# Minibinder design against an Actinomycetes pentapeptide repeat-containing protein

Target sequence: MSQTLFGGTSWKERPDTSADMFGTFAVVRQLHEMLWYLVEAAELTTMSDLAEQVNELRSEILRTLDDDASSILAADVASIRADARSTLIEVSEEARGGYAAAAAAAAASAGVSELHPAADLVGRDLRSVRLCGADLRGAYLIAADLRRGDLAGVDLLGADLRDARLDGADLSRALFLTQLQVDAAQGDGATVLPPALRRPRHWLG

Starting minibinder: MSEEDRRELERLLELFKEAETEEEFDRTERQFLEFLASFVERTPGTEEDQADLEYFMDLGNLAYFNFLFR

Backbone model:
């Protein structure tokens, strides 16, 4: 249950595909993605109390994932969600603080009041915008032009990068980027990714 | 996946963007997951069917984290 939806076999060979099973799949996938973020958060924070919060959450999620499907459905995921949200936002604030000068310069020079959580940046040309340190969690960057951009310290947690143009962009120090987000975007051989992520095959064609 | 199924899933994905409360999000998520369950029941589960399912499950997961963190 915990990692592979159907393991590559036809689901007609696995007849239990009820709505409850898809609810379980959704929760399991959410918990795995939270774990992905918390691993990065542990590497980012230098504050011992935040590091402890991160490790406690990781342990709780791992215990929840070790249970069977009915136990996972019954788990108090709402508490885990709230704790993960607050902890990851705190870690983001700490990490982005190292880019405060760049963020302030960007705000002064490019009208960057539009760079905030949940920002609607669909189809925007952002090539001349200084992005370093921006809080773009939950932002809509669908089809945005980010080519050759420096995304150091940019929080991309939950951002929608479908068809975003990343050719030549440096995302090596972007925060909370996932493989799904990278796979949904367009890039090339010059795009730089965080070490844990891989260049999608469709970029190499 | 049929064009009709794709359009409905894309419609549901857009509704996640419009959700302002957890109740609204949960209602749309239930509809989305129920539609995916229906898709699985109505199809043979070829490699293409499984890829389509994985793709939309991934987009649902993104919608969840988008909602949680925006």
């Amino acid at each position: 249950m915990s990692q592979t939806l159907f393991g590559g076999t036809s689901w007609k060979e696995r007849p239990d595909t009820s709505a409850d099973m898809f609810g379980t799949f959704a929760v399991v996938r959410q918990l795995h993605e939270m774990l992905w973020y918390l691993v990065e958060a542990a590497e980012l924070t230098t504050m011992s109390d935040l590091a402890e919060q991160v490790n406690e959450l990781r342990s709780e999620i791992l215990r929840t994932l070790d249970d069977d499907a009915s136990s996972i459905l019954a788990a108090d995921v709402a508490s885990i969600r709230a704790d993960a949200r607050s902890t990851l936002i705190e870690v983001s604030e700490e990490a982005r603080g190292g880019y405060a000068a760049a963020a302030a310069a960007a705000a002064a020079s490019a009208g960057v009041s539009e760079l905030h959580p949940a920002a609607d940046l669909v189809g925007r040309d952002l090539r001349s915008v200084r992005l370093c340190g921006a809080d773009l969690r939950g932002a809509y960057l669908i089809a945005a032009d980010l080519r050759r951009g420096d995304l150091a310290g940019v929080d991309l947690l939950g951002a929608d990068l479908r068809d975003a143009r990343l050719d030549g962009a440096d995302l090596s120090r972007a925060l909370f980027l996932t493989q799904l987000q990278v796979d949904a975007a367009q890039g090339d051989g010059a795009t730089v990714l965080p070490p844990a992520l891989r260049r999608p095959r469709h970029w190499l064609g | 996946m049929s064009e009709e199924d794709r359009r409905e899933l894309e419609r549901l994905l857009e509704l996640f963007k419009e959700a302002e409360t957890e109740e609204e999000f949960d209602r749309t998520e239930r509809q989305f997951l129920e539609f995916l369950a229906s898709f699985v029941e109505r199809t043979p589960g070829t490699e293409e069917d499984q890829a389509d399912l994985e793709y939309f499950m991934d987009l649902g997961n993104l919608a969840y984290f988008n909602f949680l963190f925006r």

All structures and binding effects here are computed, not measured.

## Alanine in place of Leu33, aspartate in place of Pro44

This mutant is worth a look because it is predicted to improve binding. In binder helix 2, Leu33 rests against target Phe22 and Ala26, whereas the smaller alanine meets Ala19. In the following loop, Pro44 has no lasting contact, and aspartate grazes target Ser10, Trp11 and Lys12. Neither replacement can take the credit alone, and both enter the current lead.

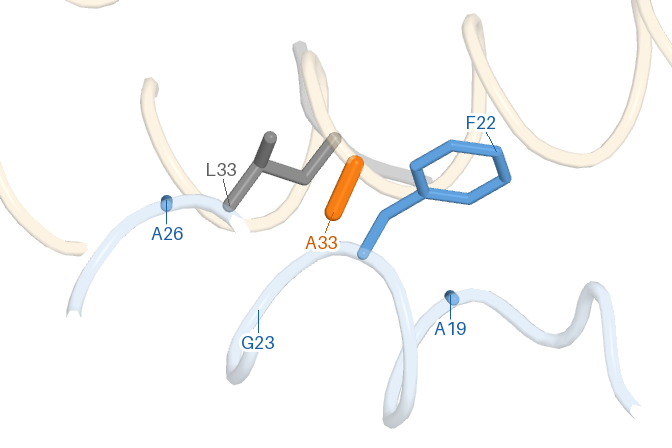
Alanine in place of Leu33 near target Ala19, Phe22 and Ala26, with the old side chain gray, the new one orange and target residues blue. Only one of the repeated predictions is pictured each time, with dashes for its possible hydrogen bonds; a bond that most other predictions lack is treated as absent in the text.

## Glutamine in place of Met57, valine in place of Leu62

Flagging this helix 3 pair: its predicted binding is probably indistinguishable from the current lead's. Glutamine keeps methionine's contact with target Arg29 but leaves Phe22, while valine keeps Asp160 but leaves Gly158. The lost contacts appear dispensable, and the lead stays.

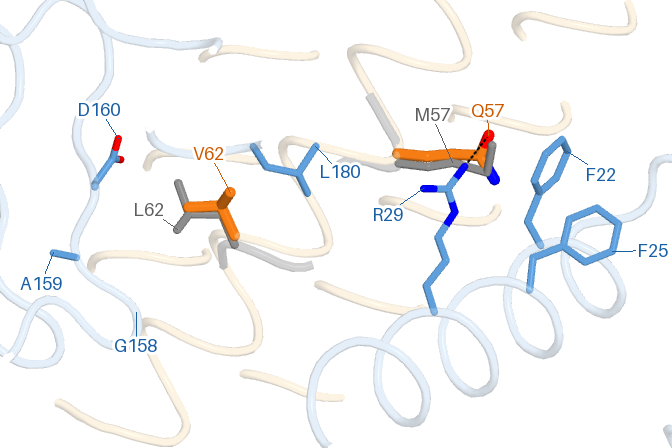
Glutamine in place of Met57 and valine in place of Leu62, with target Phe22, Arg29, Gly158 and Asp160.

## Isoleucine in place of Thr46, tryptophan in place of Glu54

Once these replacements are made, the modelled interaction is preserved. The loop isoleucine brushes target Thr9 and Ser10, where threonine has no persistent partner. In helix 3, tryptophan trades glutamate's salt bridge with target Arg29 for contact with Ser2 and Gln3. That bridge may be expendable because binder Asp58 also pairs with Arg29. Neither replacement is kept.

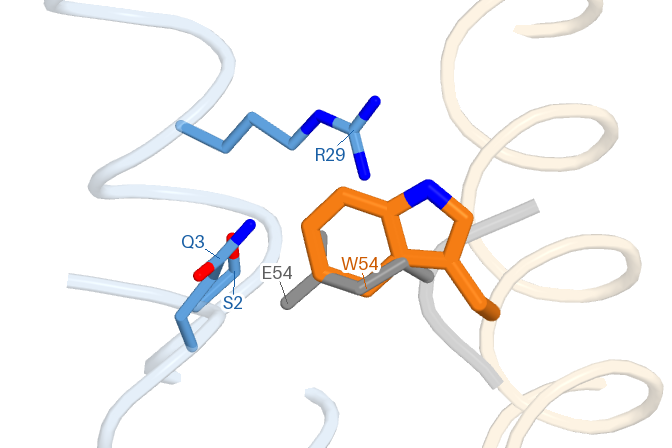
Tryptophan in place of Glu54, with target Ser2, Gln3 and Arg29.

## Aspartate in place of Thr43

Against the target, the Asp43 form is predicted to perform worse than the current lead. Loop residue Thr43 hydrogen-bonds to target Trp11, including through its own backbone, while aspartate makes only glancing contact. A carboxylate is costly to strip of water and probably suits this spot less than a neutral hydroxyl. Threonine stays.

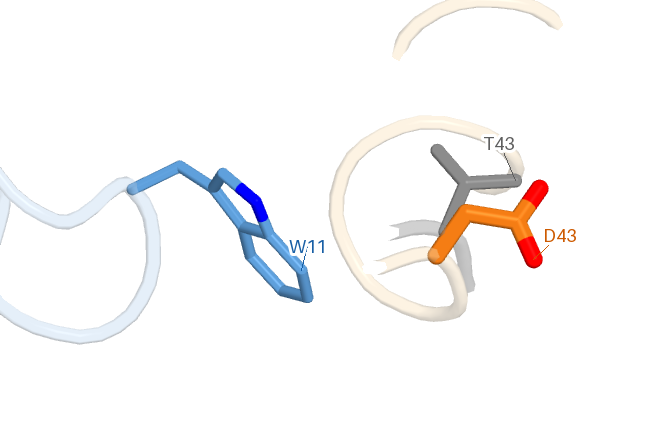
Aspartate in place of Thr43, beside target Trp11.

## Glutamate in place of Lys17, tyrosine in place of Phe69

For this mutant, computed affinity goes down. Position 17 in helix 1 touches target Tyr140 with either charge. Near the end of helix 3, tyrosine retains phenylalanine's contacts with target Arg85, Leu88, Ile89, Arg137 and Leu157, and adds a hydrogen bond to the Ala84 backbone. The contacts do not explain the decline, and the pair is dropped.

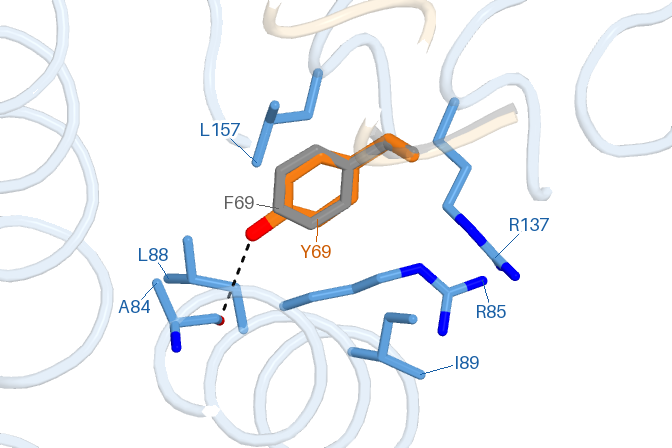
Tyrosine in place of Phe69, among target Ala84, Arg85, Leu88, Ile89, Arg137 and Leu157.

## Phenylalanine in place of Glu34, isoleucine in place of Leu68

The thing to know about this pair is that it weakens the predicted interaction. Position 34 in helix 2 only skims target Ala19, before and after. In helix 3, isoleucine keeps leucine's contact with target Arg81 and its backbone hydrogen bond to Arg85, but no longer nestles against Arg85. These small changes do not establish a cause. The lead is unchanged.

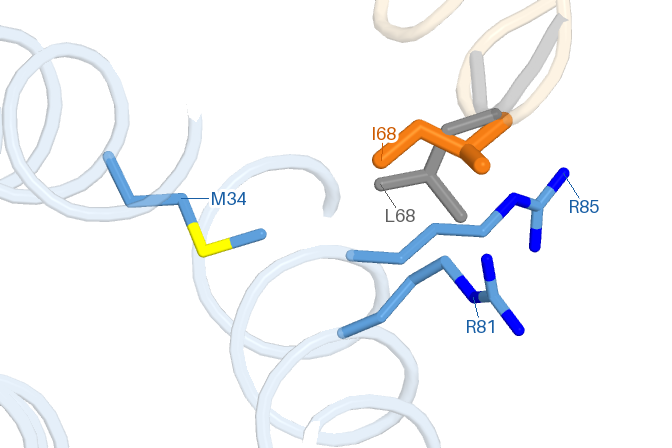
Isoleucine in place of Leu68, with target Met34, Arg81 and Arg85.

## Tyrosine in place of Ala37

This helix 2 replacement merits a look because it impairs modelled binding. Alanine sits against target Ser18 and Phe22. Tyrosine keeps both and reaches Thr17, hydrogen-bonding to its backbone, while binder Leu68 loses contact with target Arg81. The large ring may disturb the overall fit, so alanine stays.

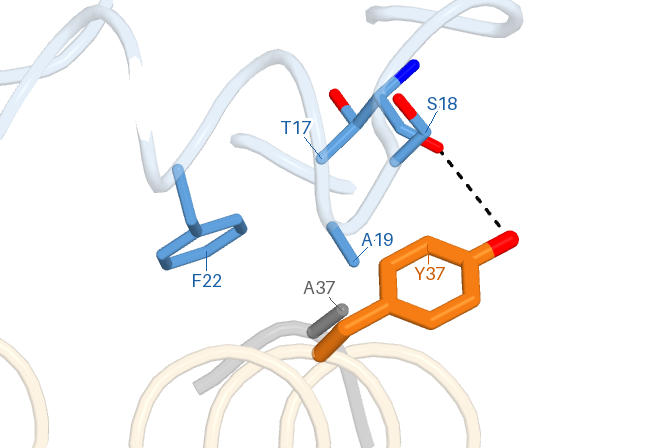
Tyrosine in place of Ala37, with target Thr17, Ser18 and Phe22.

## Lysine in place of Gln50, methionine in place of Leu68

Flagging these helix 3 replacements: predicted affinity is probably level with the current lead's. Lysine lies against target Trp11 as glutamine does, and methionine reproduces leucine's contacts with Arg81 and Arg85. Their flexible carbon chains plausibly offer equivalent surfaces. Binder Glu22 loses its salt bridge to target Arg81 at no evident net cost. The pair is not adopted.

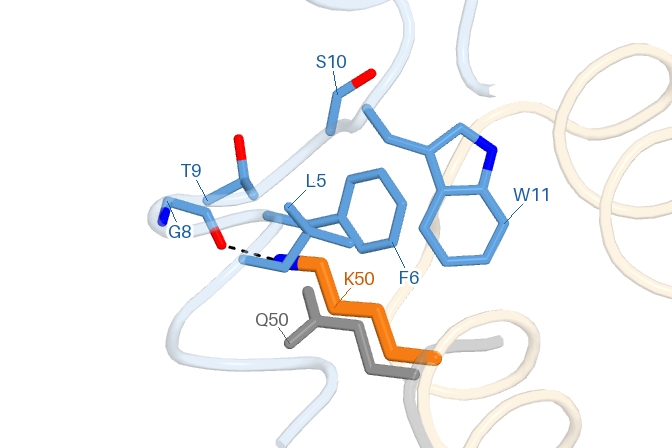
Lysine in place of Gln50, with target Gly8, Ser10 and Trp11.

## Phenylalanine in place of Ala33

With phenylalanine here, the computed interaction holds at the current lead's level. The ring extends alanine's contact with target Ala19 to Phe22, Gly23 and Ala26. Meanwhile, binder Glu29 loses its hydrogen bond to target Gln30, and binder Glu54 its salt bridge to target Arg29. Gains and losses may cancel, and alanine remains.

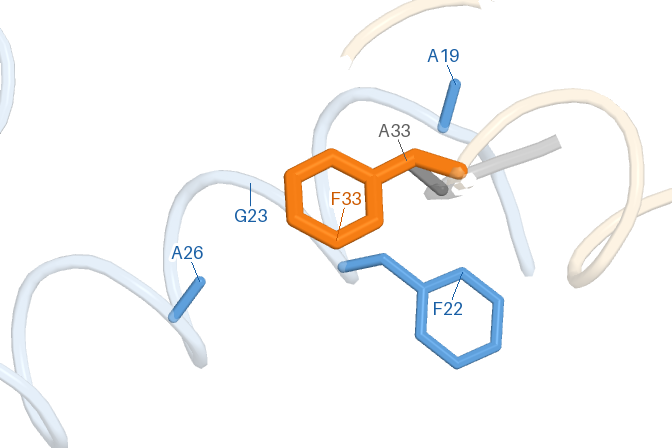
Phenylalanine in place of Ala33, with target Ala19, Phe22, Gly23 and Ala26.

## Histidine in place of Asn61

The His61 form is predicted to bind the target better than the current lead. In mid-helix 3, asparagine touches target Arg29 and hydrogen-bonds to its backbone and to Glu33. Histidine gives up the backbone bond but keeps the Glu33 bond, and fits against Arg29, Gln30, Glu33 and Leu180. Its ring probably fills this polar site more fully while still donating a hydrogen bond. Binder Arg70 also gains a hydrogen bond to target Tyr140. His61 joins the lead.

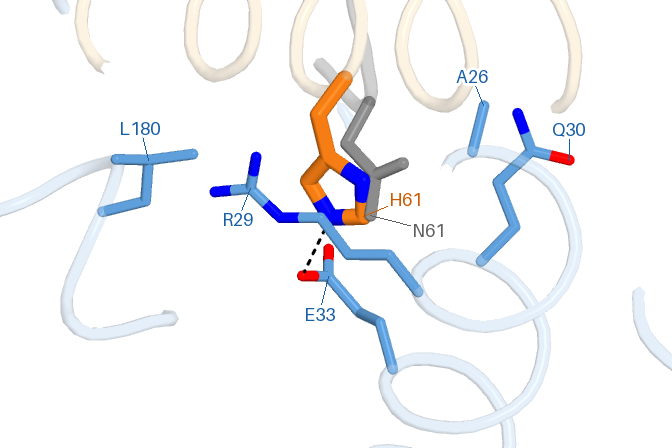
Histidine in place of Asn61, among target Arg29, Gln30, Glu33 and Leu180.

## Valine in place of Ala33, glutamate in place of Leu59

Computed affinity falls for this mutant. Valine contacts target Phe22 instead of Ala19, and in helix 3 glutamate turns leucine's contact with target Arg162 into a salt bridge. However, binder Lys17 leaves target Tyr140 and sits near the like-charged Arg162, while binder Phe39 loses target Trp11. These shifts may outweigh the bridge. Neither replacement is retained.

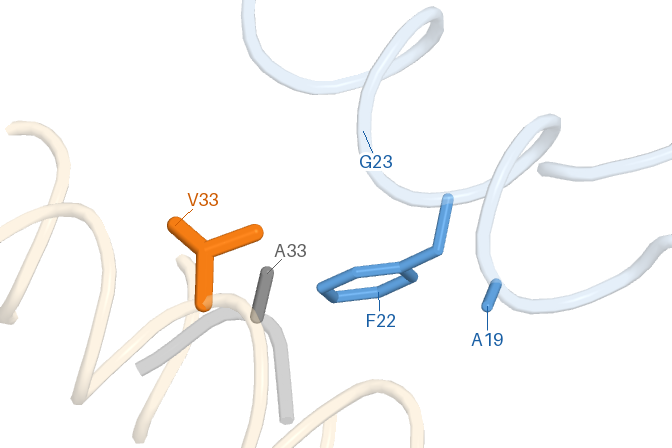
Valine in place of Ala33, with target Ala19, Phe22 and Gly23.

## Aspartate in place of Leu13, tyrosine in place of Leu68

The point to know here is that the predicted interaction is essentially unaffected. In helix 1, Leu13 grazes target Arg162 and aspartate forms a salt bridge with it, perhaps offset by binder Lys17 again approaching that arginine. Tyr68 keeps target Arg81 and the backbone bond to Arg85 but, like isoleucine, stops leaning on Arg85. That loss alone therefore seems a poor explanation for the isoleucine mutant's result. The lead stays.

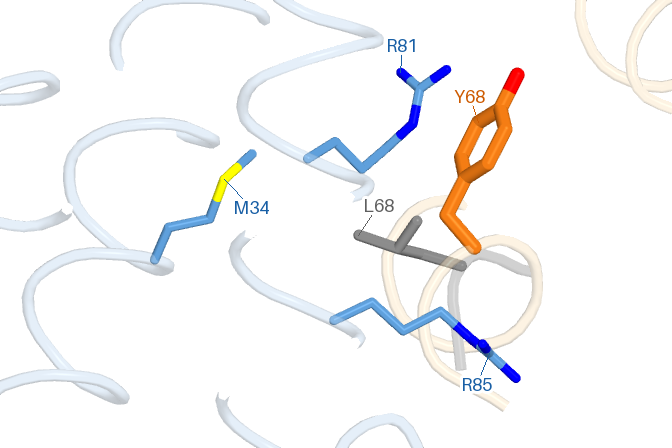
Tyrosine in place of Leu68, with target Met34, Arg81 and Arg85.

## Tyrosine in place of Leu53

Tyrosine here deserves a look because it is expected to impair binding. From helix 3, Leu53 nestles among target Phe6, Trp11 and Phe22. Tyrosine keeps Trp11 but abandons both phenylalanines, reaching Thr17 and hydrogen-bonding to the Asp16 backbone. This aromatic cluster seems to prefer a compact nonpolar side chain, and leucine is kept.

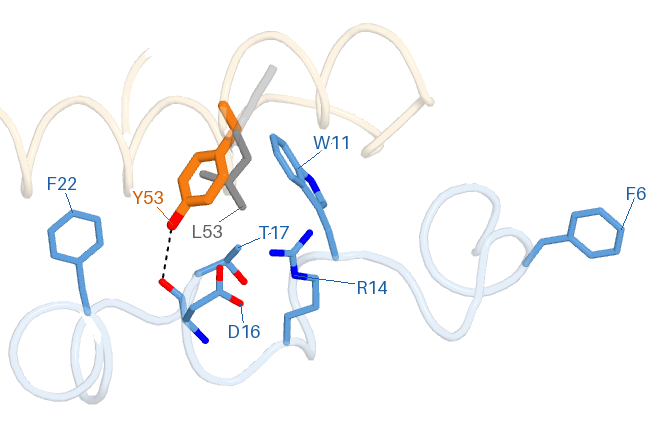
Tyrosine in place of Leu53, with target Phe6, Trp11, Asp16, Thr17 and Phe22.

## Valine in place of Asp58, leucine in place of Arg70

Flagging this pair: predicted binding is probably far looser than the current lead's. In helix 3, Asp58 forms a salt bridge with target Arg29 and touches Leu180, whereas valine finds no stable partner. At the C-terminus, leucine keeps arginine's contact with target Ala118 but loses Gly138 and the Tyr140 hydrogen bond. Binder Thr43 also loses its bonds to target Trp11. The missing polar interactions likely matter, though the cost cannot be divided between the replacements. Both are discarded.

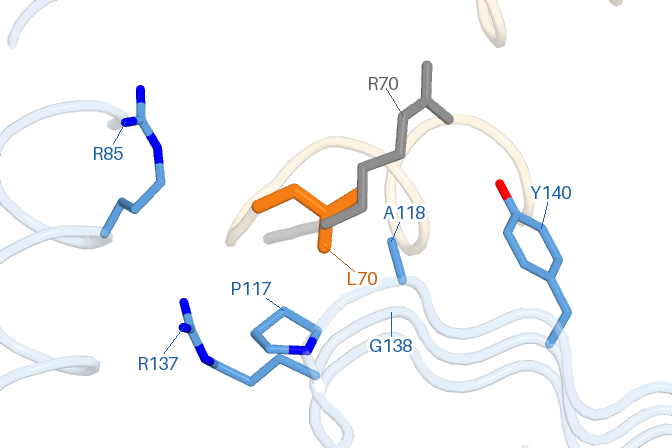
Leucine in place of Arg70, with target Ala118, Gly138 and Tyr140.

## Arginine in place of Tyr64, histidine in place of Asn66

Once these helix 3 replacements are made, the modelled interaction is severely undermined. Tyr64 lies against target Gln30, Met34 and Arg81 and hydrogen-bonds to Arg81, while arginine merely brushes Ala26 and Gln30. His66 keeps asparagine's hydrogen bonds to target Tyr140 and the Gly138 backbone and reaches Ala118, but loses the bond to the Gly158 backbone. The binder shifts position, and its Thr43 and Asp44 lose their bonds to target Trp11 and Ser10. Losing the tyrosine ring is a plausible but unisolated cause. Neither replacement is kept.

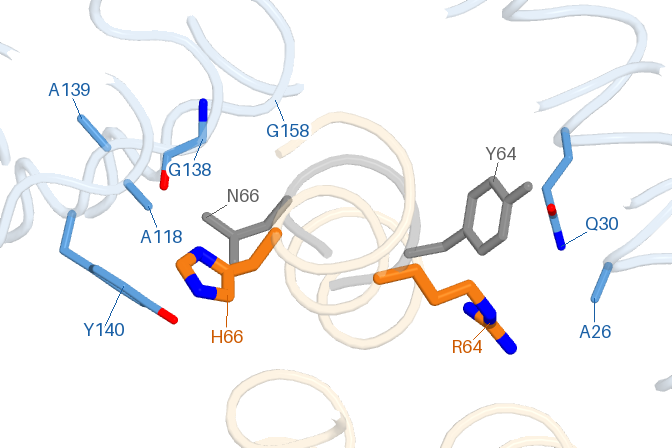
Arginine in place of Tyr64 and histidine in place of Asn66, with target Gln30, Gly138, Tyr140 and Gly158.

## Overall design and target preferences

The best design carries Ala33, Asp44 and His61. It is predicted to bind better than the starting minibinder, and its interface is modelled with confidence.

Final sequence: MSEEDRRELERLLELFKEAETEEEFDRTERQFAEFLASFVERTDGTEEDQADLEYFMDLGHLAYFNFLFR

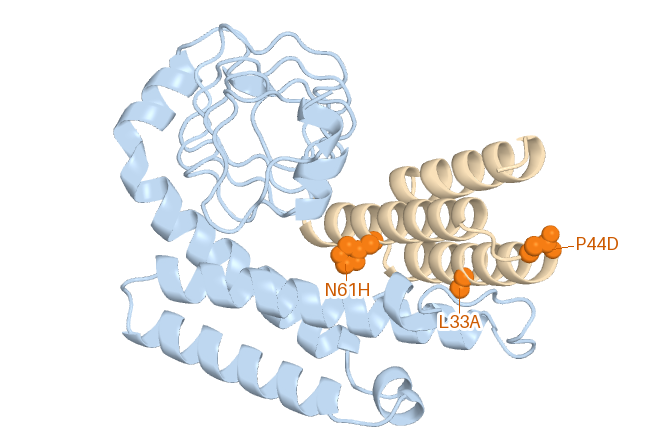
The final complex, with the target pale blue, the binder pale orange and side chains that differ from the start as orange spheres.

The predictions favor an interface carried mainly by binder helix 3. Histidine at 61, hydrogen-bonding to target Glu33, is the clearest isolated gain. Around the target's Phe6, Trp11 and Phe22, they favor compact nonpolar Leu53, small Ala37 and a neutral hydroxyl at 43.

Evidence from paired replacements supports keeping the binder's acidic Asp58 opposite target Arg29, aromatic Tyr64 against Met34 and Arg81, and hydrogen-bonding Asn66 and Arg70 beside Gly138 and Tyr140. Binder Phe69 supplies a nonpolar ring to target Leu88 and Leu157. Binder positions 33, 50, 54, 57, 62 and 68 tolerate some variation.

The predictions argue against tyrosine at binder positions 37 or 53, aspartate at 43, and making both 58 and 70 nonpolar. They also disfavor combining arginine at 64 with histidine at 66, and show no net benefit in the mutants that add a salt bridge to target Arg162.